# Refining a minibinder against a RidA family protein

The target is a RidA family protein from *Phenylobacterium* sp.

Target sequence: MTETRTIKRVPHPWKHVKGRSAGSIHGDLVWLAGVADTDAPDIDVQTTDLFAKLDRLLADAGADRTRILSASIHLADLKDKPVFDRAWDRWVGDDPAHWPQRTCVGGELIGRYLVEIKLVATRR

Starting binder: ELFGVPPEERPYVERINAMSDEEARDVQVKALRAAGLPADPALSFEDYVDRYGFDRTSRVLTEYLKAQ

Co-folded model of the target and the binder:
Amino acid sequence: MTETRTIKRVPHPWKHVKGRSAGSIHGDLVWLAGVADTDAPDIDVQTTDLFAKLDRLLADAGADRTRILSASIHLADLKDKPVFDRAWDRWVGDDPAHWPQRTCVGGELIGRYLVEIKLVATRR
Amino acid sequence: ELFGVPPEERPYVERINAMSDEEARDVQVKALRAAGLPADPALSFEDYVDRYGFDRTSRVLTEYLKAQ
Repeated sequence: MTETRTIKRVPHPWKHVKGRSAGSIHGDLVWLAGVADTDAPDIDVQTTDLFAKLDRLLADAGADRTRILSASIHLADLKDKPVFDRAWDRWVGDDPAHWPQRTCVGGELIGRYLVEIKLVATRR
Repeated sequence: ELFGVPPEERPYVERINAMSDEEARDVQVKALRAAGLPADPALSFEDYVDRYGFDRTSRVLTEYLKAQ
């Protein structure tokens, strides 16, 4: 039998959110995305909340923050980038072997979100 | 399997997921109002998840359902 590579979906935890998954898994790769779960008007608060959420999603997928290959960052306001980058640097740590490829752009985000991240990681 | 959901909240997320789209939206509107948060019944459940995110939505619903 030919080996079949199945795309696994990490379902959105709310069934009533349609048309998208919380993530995808194919072989050793994981695609995850998120926004903060708080609408506080403070980039540091939102970024900290989002990193905790991404840690949970990565762990559930068999990965962690040291296994991120690529991250795409959208900021609602690029003036927030210095605050975001300081939090990012603390989150990814000081080992360059763990630093993902990264982009950061500005753009209008839905609701009151100040930051959104999409990432690709490799599973253990 | 409820990725990223705290174990204490999982039974309440499962109760909401067992509801129809209309029922889930109606419960969410009531839960938001009980929490003192803006709730427009014309918006869908998904609209509120987009606005408040998963964790805040889950916490608001969990507290509401516990209080019933």

All structures here are computed, and the effect of each substitution is inferred from those predictions rather than measured.

## Round 1: F3L

The F3L variant is predicted to bind about as well as the starting design, which remains the incumbent, or best design so far. In a binder loop, Phe3 lies against target Val10, Leu57, Asp60 and Ala61, whereas the smaller leucine reaches only Asp60. The ring's extra packing apparently contributes little.

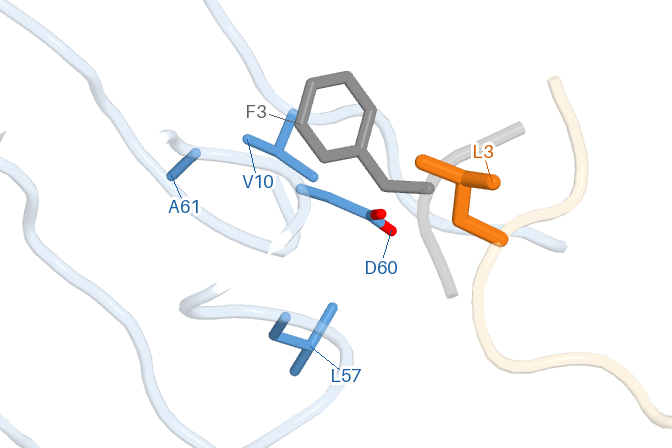
F3L beside target Val10, Leu57, Asp60 and Ala61, with the old side chain gray, the new one orange and target residues blue. Here and below, any dashes link polar atoms that lie close in one sampled model; the text follows the consensus of the predictions, so the two can differ.

## Round 2: N17Y, Y52W

Carrying N17Y and Y52W, the binder is expected to interact more weakly than the incumbent, which stays. Asn17, in binder helix 1, hydrogen-bonds to the target backbone at Pro13 and Lys15, while binder Tyr52 only grazes the target. Losing the small amide's bonds is a plausible cause, but the variant cannot be placed reliably, so its contacts are unknown.

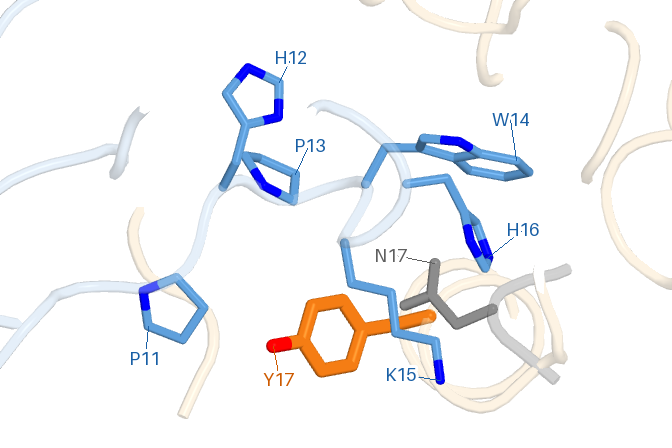
N17Y beside the target loop from Pro11 to His16.

## Round 3: E46S

With E46S, the modelled complex is likely tighter, and the variant becomes the incumbent. Glu46, in binder helix 3, touches target Val17, forms a salt bridge with Arg20 and hydrogen-bonds to the Lys18 backbone. Serine keeps only the backbone bond, while binder Phe45 gains contact with target Val17. A short side chain may let this helix settle better, outweighing the lost salt bridge.

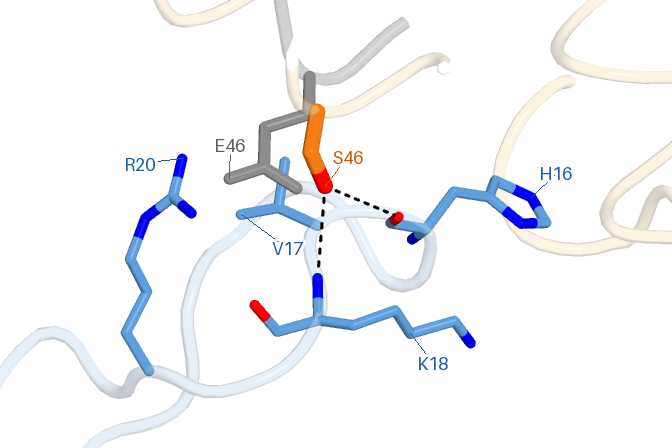
E46S with target His16, Val17, Lys18 and Arg20.

## Round 4: S20T, D50W, S58T

S20T, D50W and S58T are predicted to leave the binder about as able to bind, so none is kept. At binder position 50, tryptophan trades aspartate's salt bridge to target Arg20 for packing. In helix 4, Thr58 gains packing and a hydrogen bond with target Trp14, while binder position 20 stays peripheral. These effects may be small or may cancel.

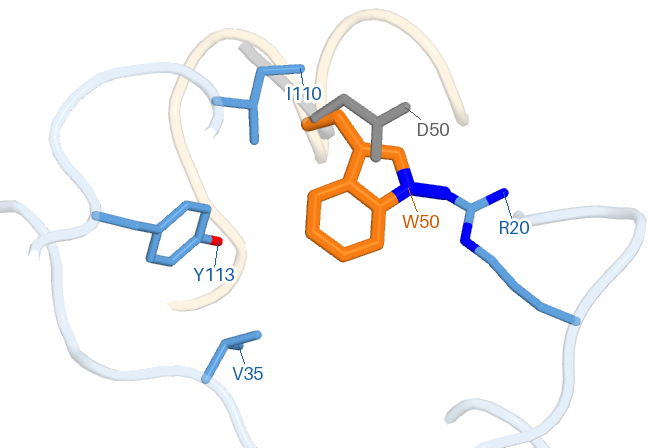
D50W with target Arg20, Val35, Ile110 and Tyr113.

## Round 5: F3P, I16V, R51L, S58T

The set F3P, I16V, R51L and S58T outperforms the incumbent in prediction and replaces it. Where binder Ser58 only brushes target Trp14, threonine, with its added methyl group, again packs and hydrogen-bonds. Binder Val16 preserves isoleucine's contacts, Pro3 still meets target Leu57, and position 51 remains marginal. Better enclosure of the indole may help, although S58T brings no net gain with its round 4 partners.

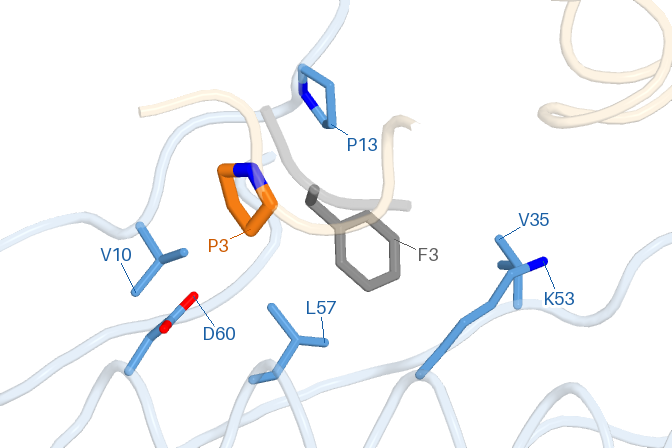
F3P near target Val10, Pro13, Leu57 and Asp60.

## Round 6: P3V, A24L, F54D, L61I

The P3V, A24L, F54D and L61I variant is predicted to be a far weaker binder and is discarded. Phe54, in binder helix 4, rests against target His12, Pro13 and Trp14; aspartate offers only a hydrogen bond to His12. Binder position 61 also loses hold of Trp14, while Val3 and Leu24 still touch the target. Replacing a well-packed ring with a charge is probably the main cost.

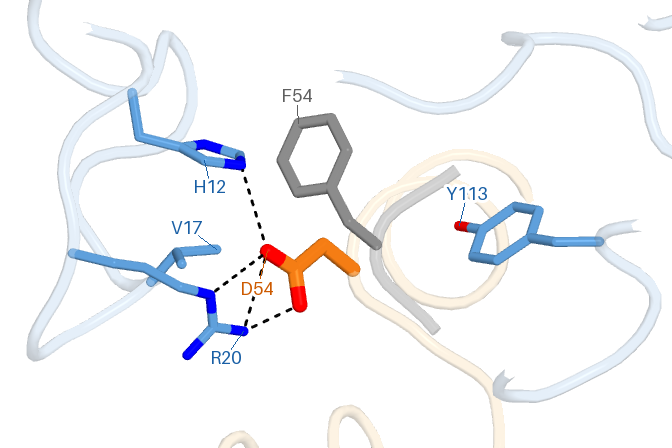
F54D near target His12, Val17, Arg20 and Tyr113, with the old binder overlaid on the new pose.

## Round 7: P6D, L61I

Carrying P6D and L61I, the binder forms a stronger predicted interaction, and both substitutions are kept. Binder loop position 6 has no lasting target contact before or after, and Ile61 meets target Trp14 as leucine does. The contacts do not explain the gain, but it suggests that L61I is not the chief problem in round 6.

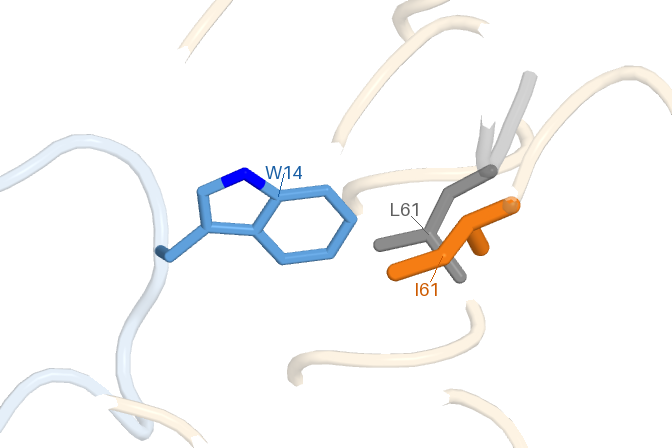
L61I beside target Trp14.

## Round 8: P3M

The modelled complex bearing P3M is likely looser, so proline stays. Binder Pro3 hardly reaches the target, whereas methionine spreads over target Val10, Leu57 and Asp60. More contact need not be better: proline's rigidity may matter more to this loop.

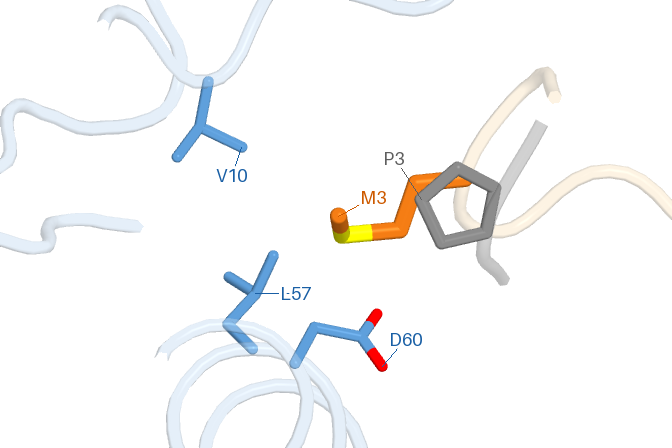
P3M with target Val10, Leu57 and Asp60.

## Round 9: S46Y, L51M, Y52M

S46Y, L51M and Y52M are expected to leave the binder much less able to bind, and are dropped. Binder Tyr46 reaches target Val17 and Arg20 but gives up serine's bond to the Lys18 backbone, and both methionines only skim the surface. Binder Phe45 and Val49 lose contact with target Val17, suggesting that the bulky tyrosine displaces its helix 3 neighbors.

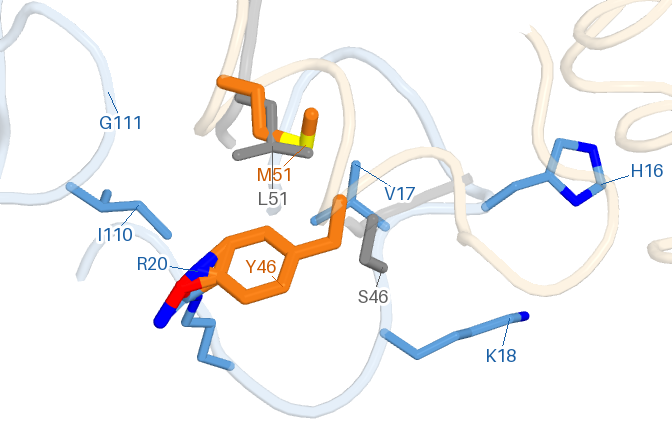
S46Y and L51M near target Val17, Lys18, Arg20 and Ile110.

## Round 10: R25V, Q28L, T62V

The set R25V, Q28L and T62V is computed to outperform the incumbent and takes its place. None of these positions, in binder helices 2 and 4, holds a steady target contact in either design. All become more hydrophobic and might improve the binder's own packing, but the interface contacts offer no explanation.

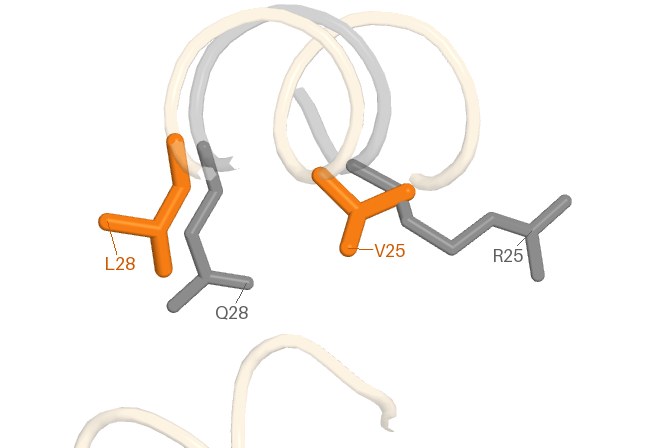
R25V and Q28L, with no target residue near enough to draw.

## Round 11: L2R, V16T, A24T, R56E

The L2R, V16T, A24T and R56E variant is predicted to bind far more weakly, leaving the incumbent in place. Binder Arg2 and Thr24 add hydrogen bonds, to the target's Pro13 backbone and His16 respectively. However, reversing the charge of binder Arg56 removes its salt bridge to target Asp39, and binder Thr16 puts a polar group by target Trp14. Either could outweigh the new bonds.

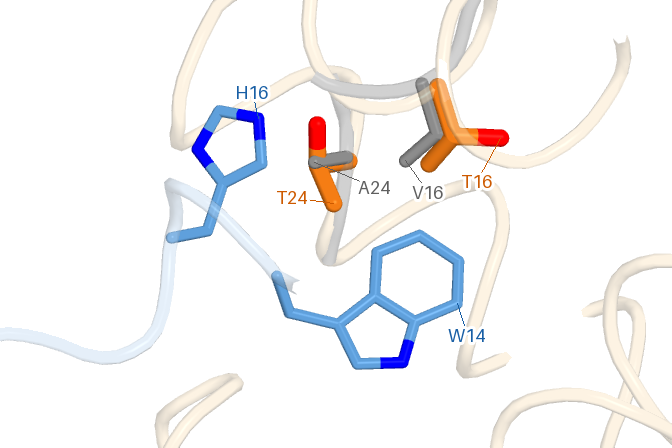
V16T and A24T with target Trp14 and His16.

## Round 12: P3F, S46E, Y52L, I61L

With P3F, S46E, Y52L and I61L, the binder's computed interaction is much weaker, and the set is rejected. No dependable arrangement of the complex emerges, so contacts cannot be compared. Apart from Y52L, these substitutions restore starting residues and may undo earlier gains.

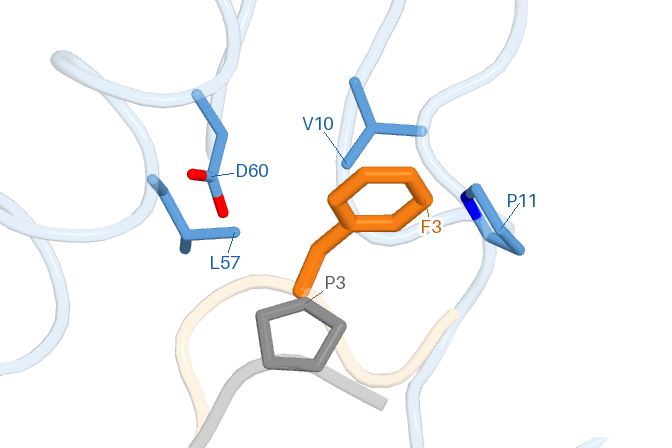
P3F near target Val10, Pro11, Leu57 and Asp60.

## Round 13: N17F, F45G, R56Y

The complex bearing N17F, F45G and R56Y is predicted to be far looser, and the incumbent stands. The variant's position on the target is uncertain. It lacks the amide that bonds to the target backbone, the ring that covers target Trp14, His16 and Val17, and the charge that pairs with target Asp39; any of these losses could matter.

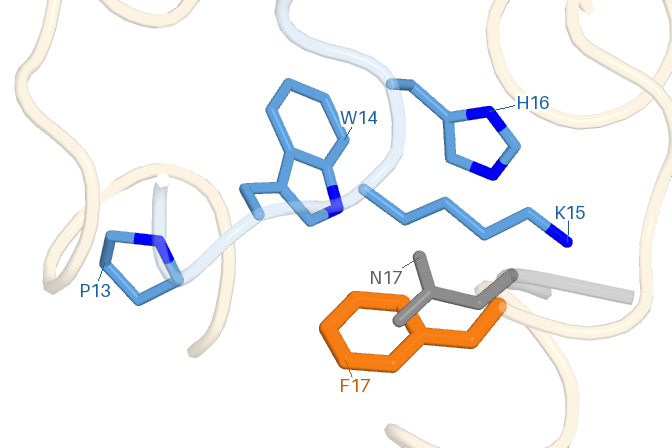
N17F near target Pro13, Trp14, Lys15 and His16.

## Round 14: D21N, F45Q

D21N and F45Q are expected to leave the binder much less able to bind, so neither is kept. Asp21, in binder helix 2, hydrogen-bonds to target His16 and pairs with Lys18, while neutral asparagine scarcely touches either. Binder Gln45 still meets target Trp14 and His16 but loses Val17. Both the missing charge and the reduced nonpolar surface plausibly contribute.

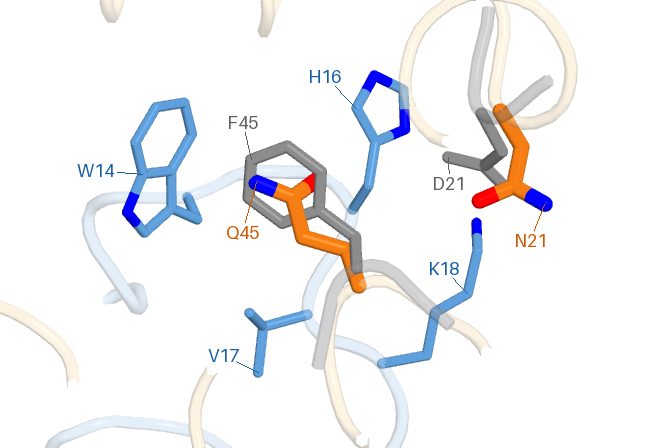
F45Q and D21N with target Trp14, His16, Val17 and Lys18.

## Round 15: D50N, Y52N, D55E, R56Q

The set D50N, Y52N, D55E and R56Q falls far below the incumbent in prediction and is discarded. Neutral amides at binder positions 50 and 56 give up salt bridges to target Arg20 and Asp39, though Asn50 still hydrogen-bonds to the arginine. Binder Glu55 brings negative charge near Asp39, and Asn52 has no steady partner. Poorer charge matching is a likely explanation.

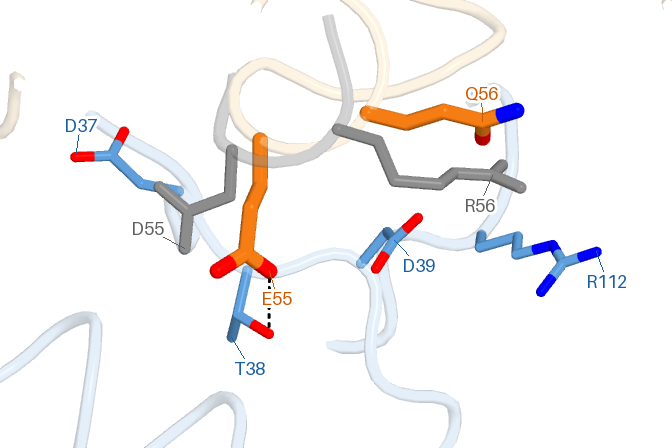
D55E and R56Q with target Asp37, Thr38, Asp39 and Arg112.

## Round 16: G4A

The G4A variant is predicted to be a weaker binder, so glycine stays. Either residue only brushes the target's Arg56, leaving the loss unexplained by contacts. The binder loop may need a backbone shape that glycine adopts more easily.

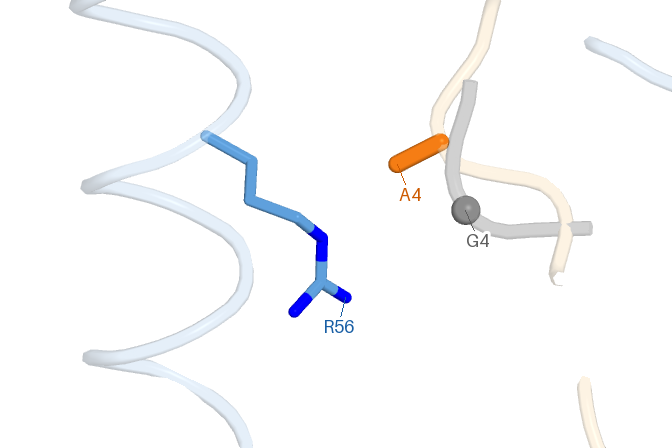
G4A beside target Arg56.

## Round 17: D21E, I61T

Carrying D21E and I61T, the binder forms a much weaker modelled interaction and is set aside. Binder Glu21 keeps aspartate's charge yet loses its bonds to target His16 and Lys18, suggesting that length matters too. Binder Thr61 still touches target Trp14, but with a smaller, more polar side chain. The two effects cannot be separated.

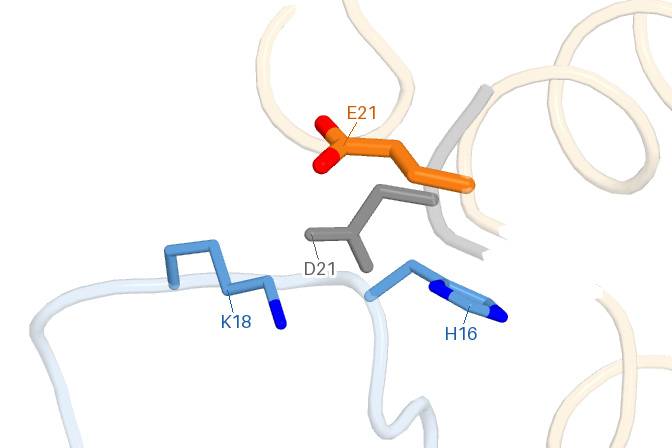
D21E with target His16 and Lys18.

## Round 18: S46E, Y52W

With S46E and Y52W, the computed complex is likely far looser, and the incumbent remains. Binder Glu46 regains its salt bridge to target Arg20, while Trp52, like tyrosine, only grazes target Asp39. The result agrees with the preference for serine in round 3, though tryptophan may share the cost.

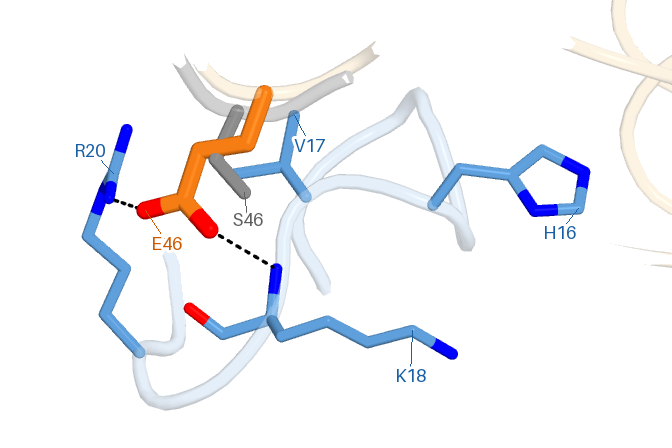
S46E with target His16, Val17, Lys18 and Arg20.

## Round 19: L51K

L51K is predicted to leave the binder less able to bind, so leucine is retained. Both residues sit at the rim of the interface, just reaching target Gly111, and binder Ser46 even gains a bond to the target's His16 backbone. The contacts give no clear cause, although lysine's charge may be unwelcome near target Arg112.

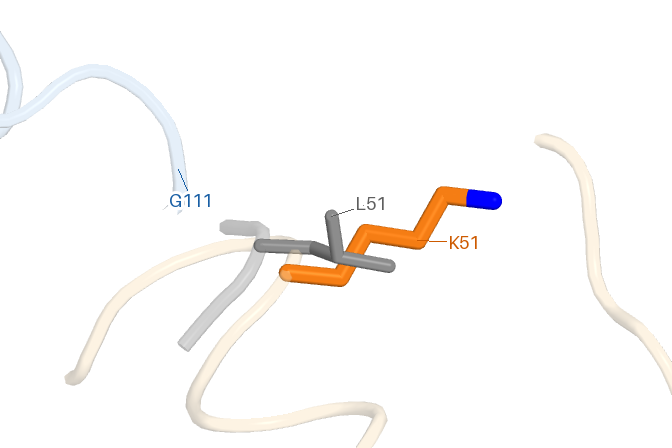
L51K beside target Gly111.

## The resulting design

The best design is the incumbent from round 10, predicted to bind far better than the start. It carries F3P, P6D, I16V, R25V, Q28L, E46S, R51L, S58T, L61I and T62V.

Final binder: ELPGVDPEERPYVERVNAMSDEEAVDVLVKALRAAGLPADPALSFSDYVDLYGFDRTTRVIVEYLKAQ

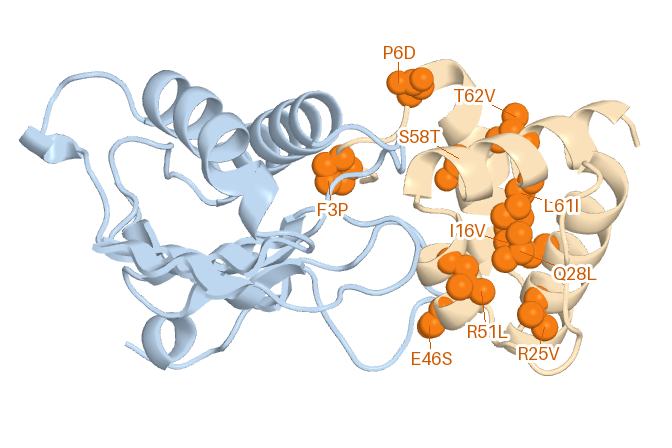
The final complex, with the target pale blue, the binder pale orange and side chains that differ from the start as orange spheres.

## What this target wants from a binder

The predictions favor a largely nonpolar pocket around target Trp14, built from binder Val13, Val16, Phe45, Phe54 and Ile61, with Thr58 adding a hydrogen bond. Small polar side chains, binder Asn17 and Ser46, hold the backbone of the same target loop. Matched charges surround this center: binder Asp21 with target Lys18, binder Asp50 with target Arg20, and binder Arg56 with target Asp39. Position 50 appears somewhat adaptable, since one variant tolerates tryptophan there.

Single substitutions support binder Ser46 over glutamate, Pro3 over methionine, Gly4 over alanine and Leu51 over lysine. Grouped substitutions argue, less directly, against removing the rings at positions 45 and 54, enlarging positions 17 and 46, or replacing binder Asp21 or Arg56. Every set that alters binder Tyr52 also loses, despite its slight contact. Overall, the predictions favor a close fit around the target's Trp14 loop over added bulk or extra contacts at the rim.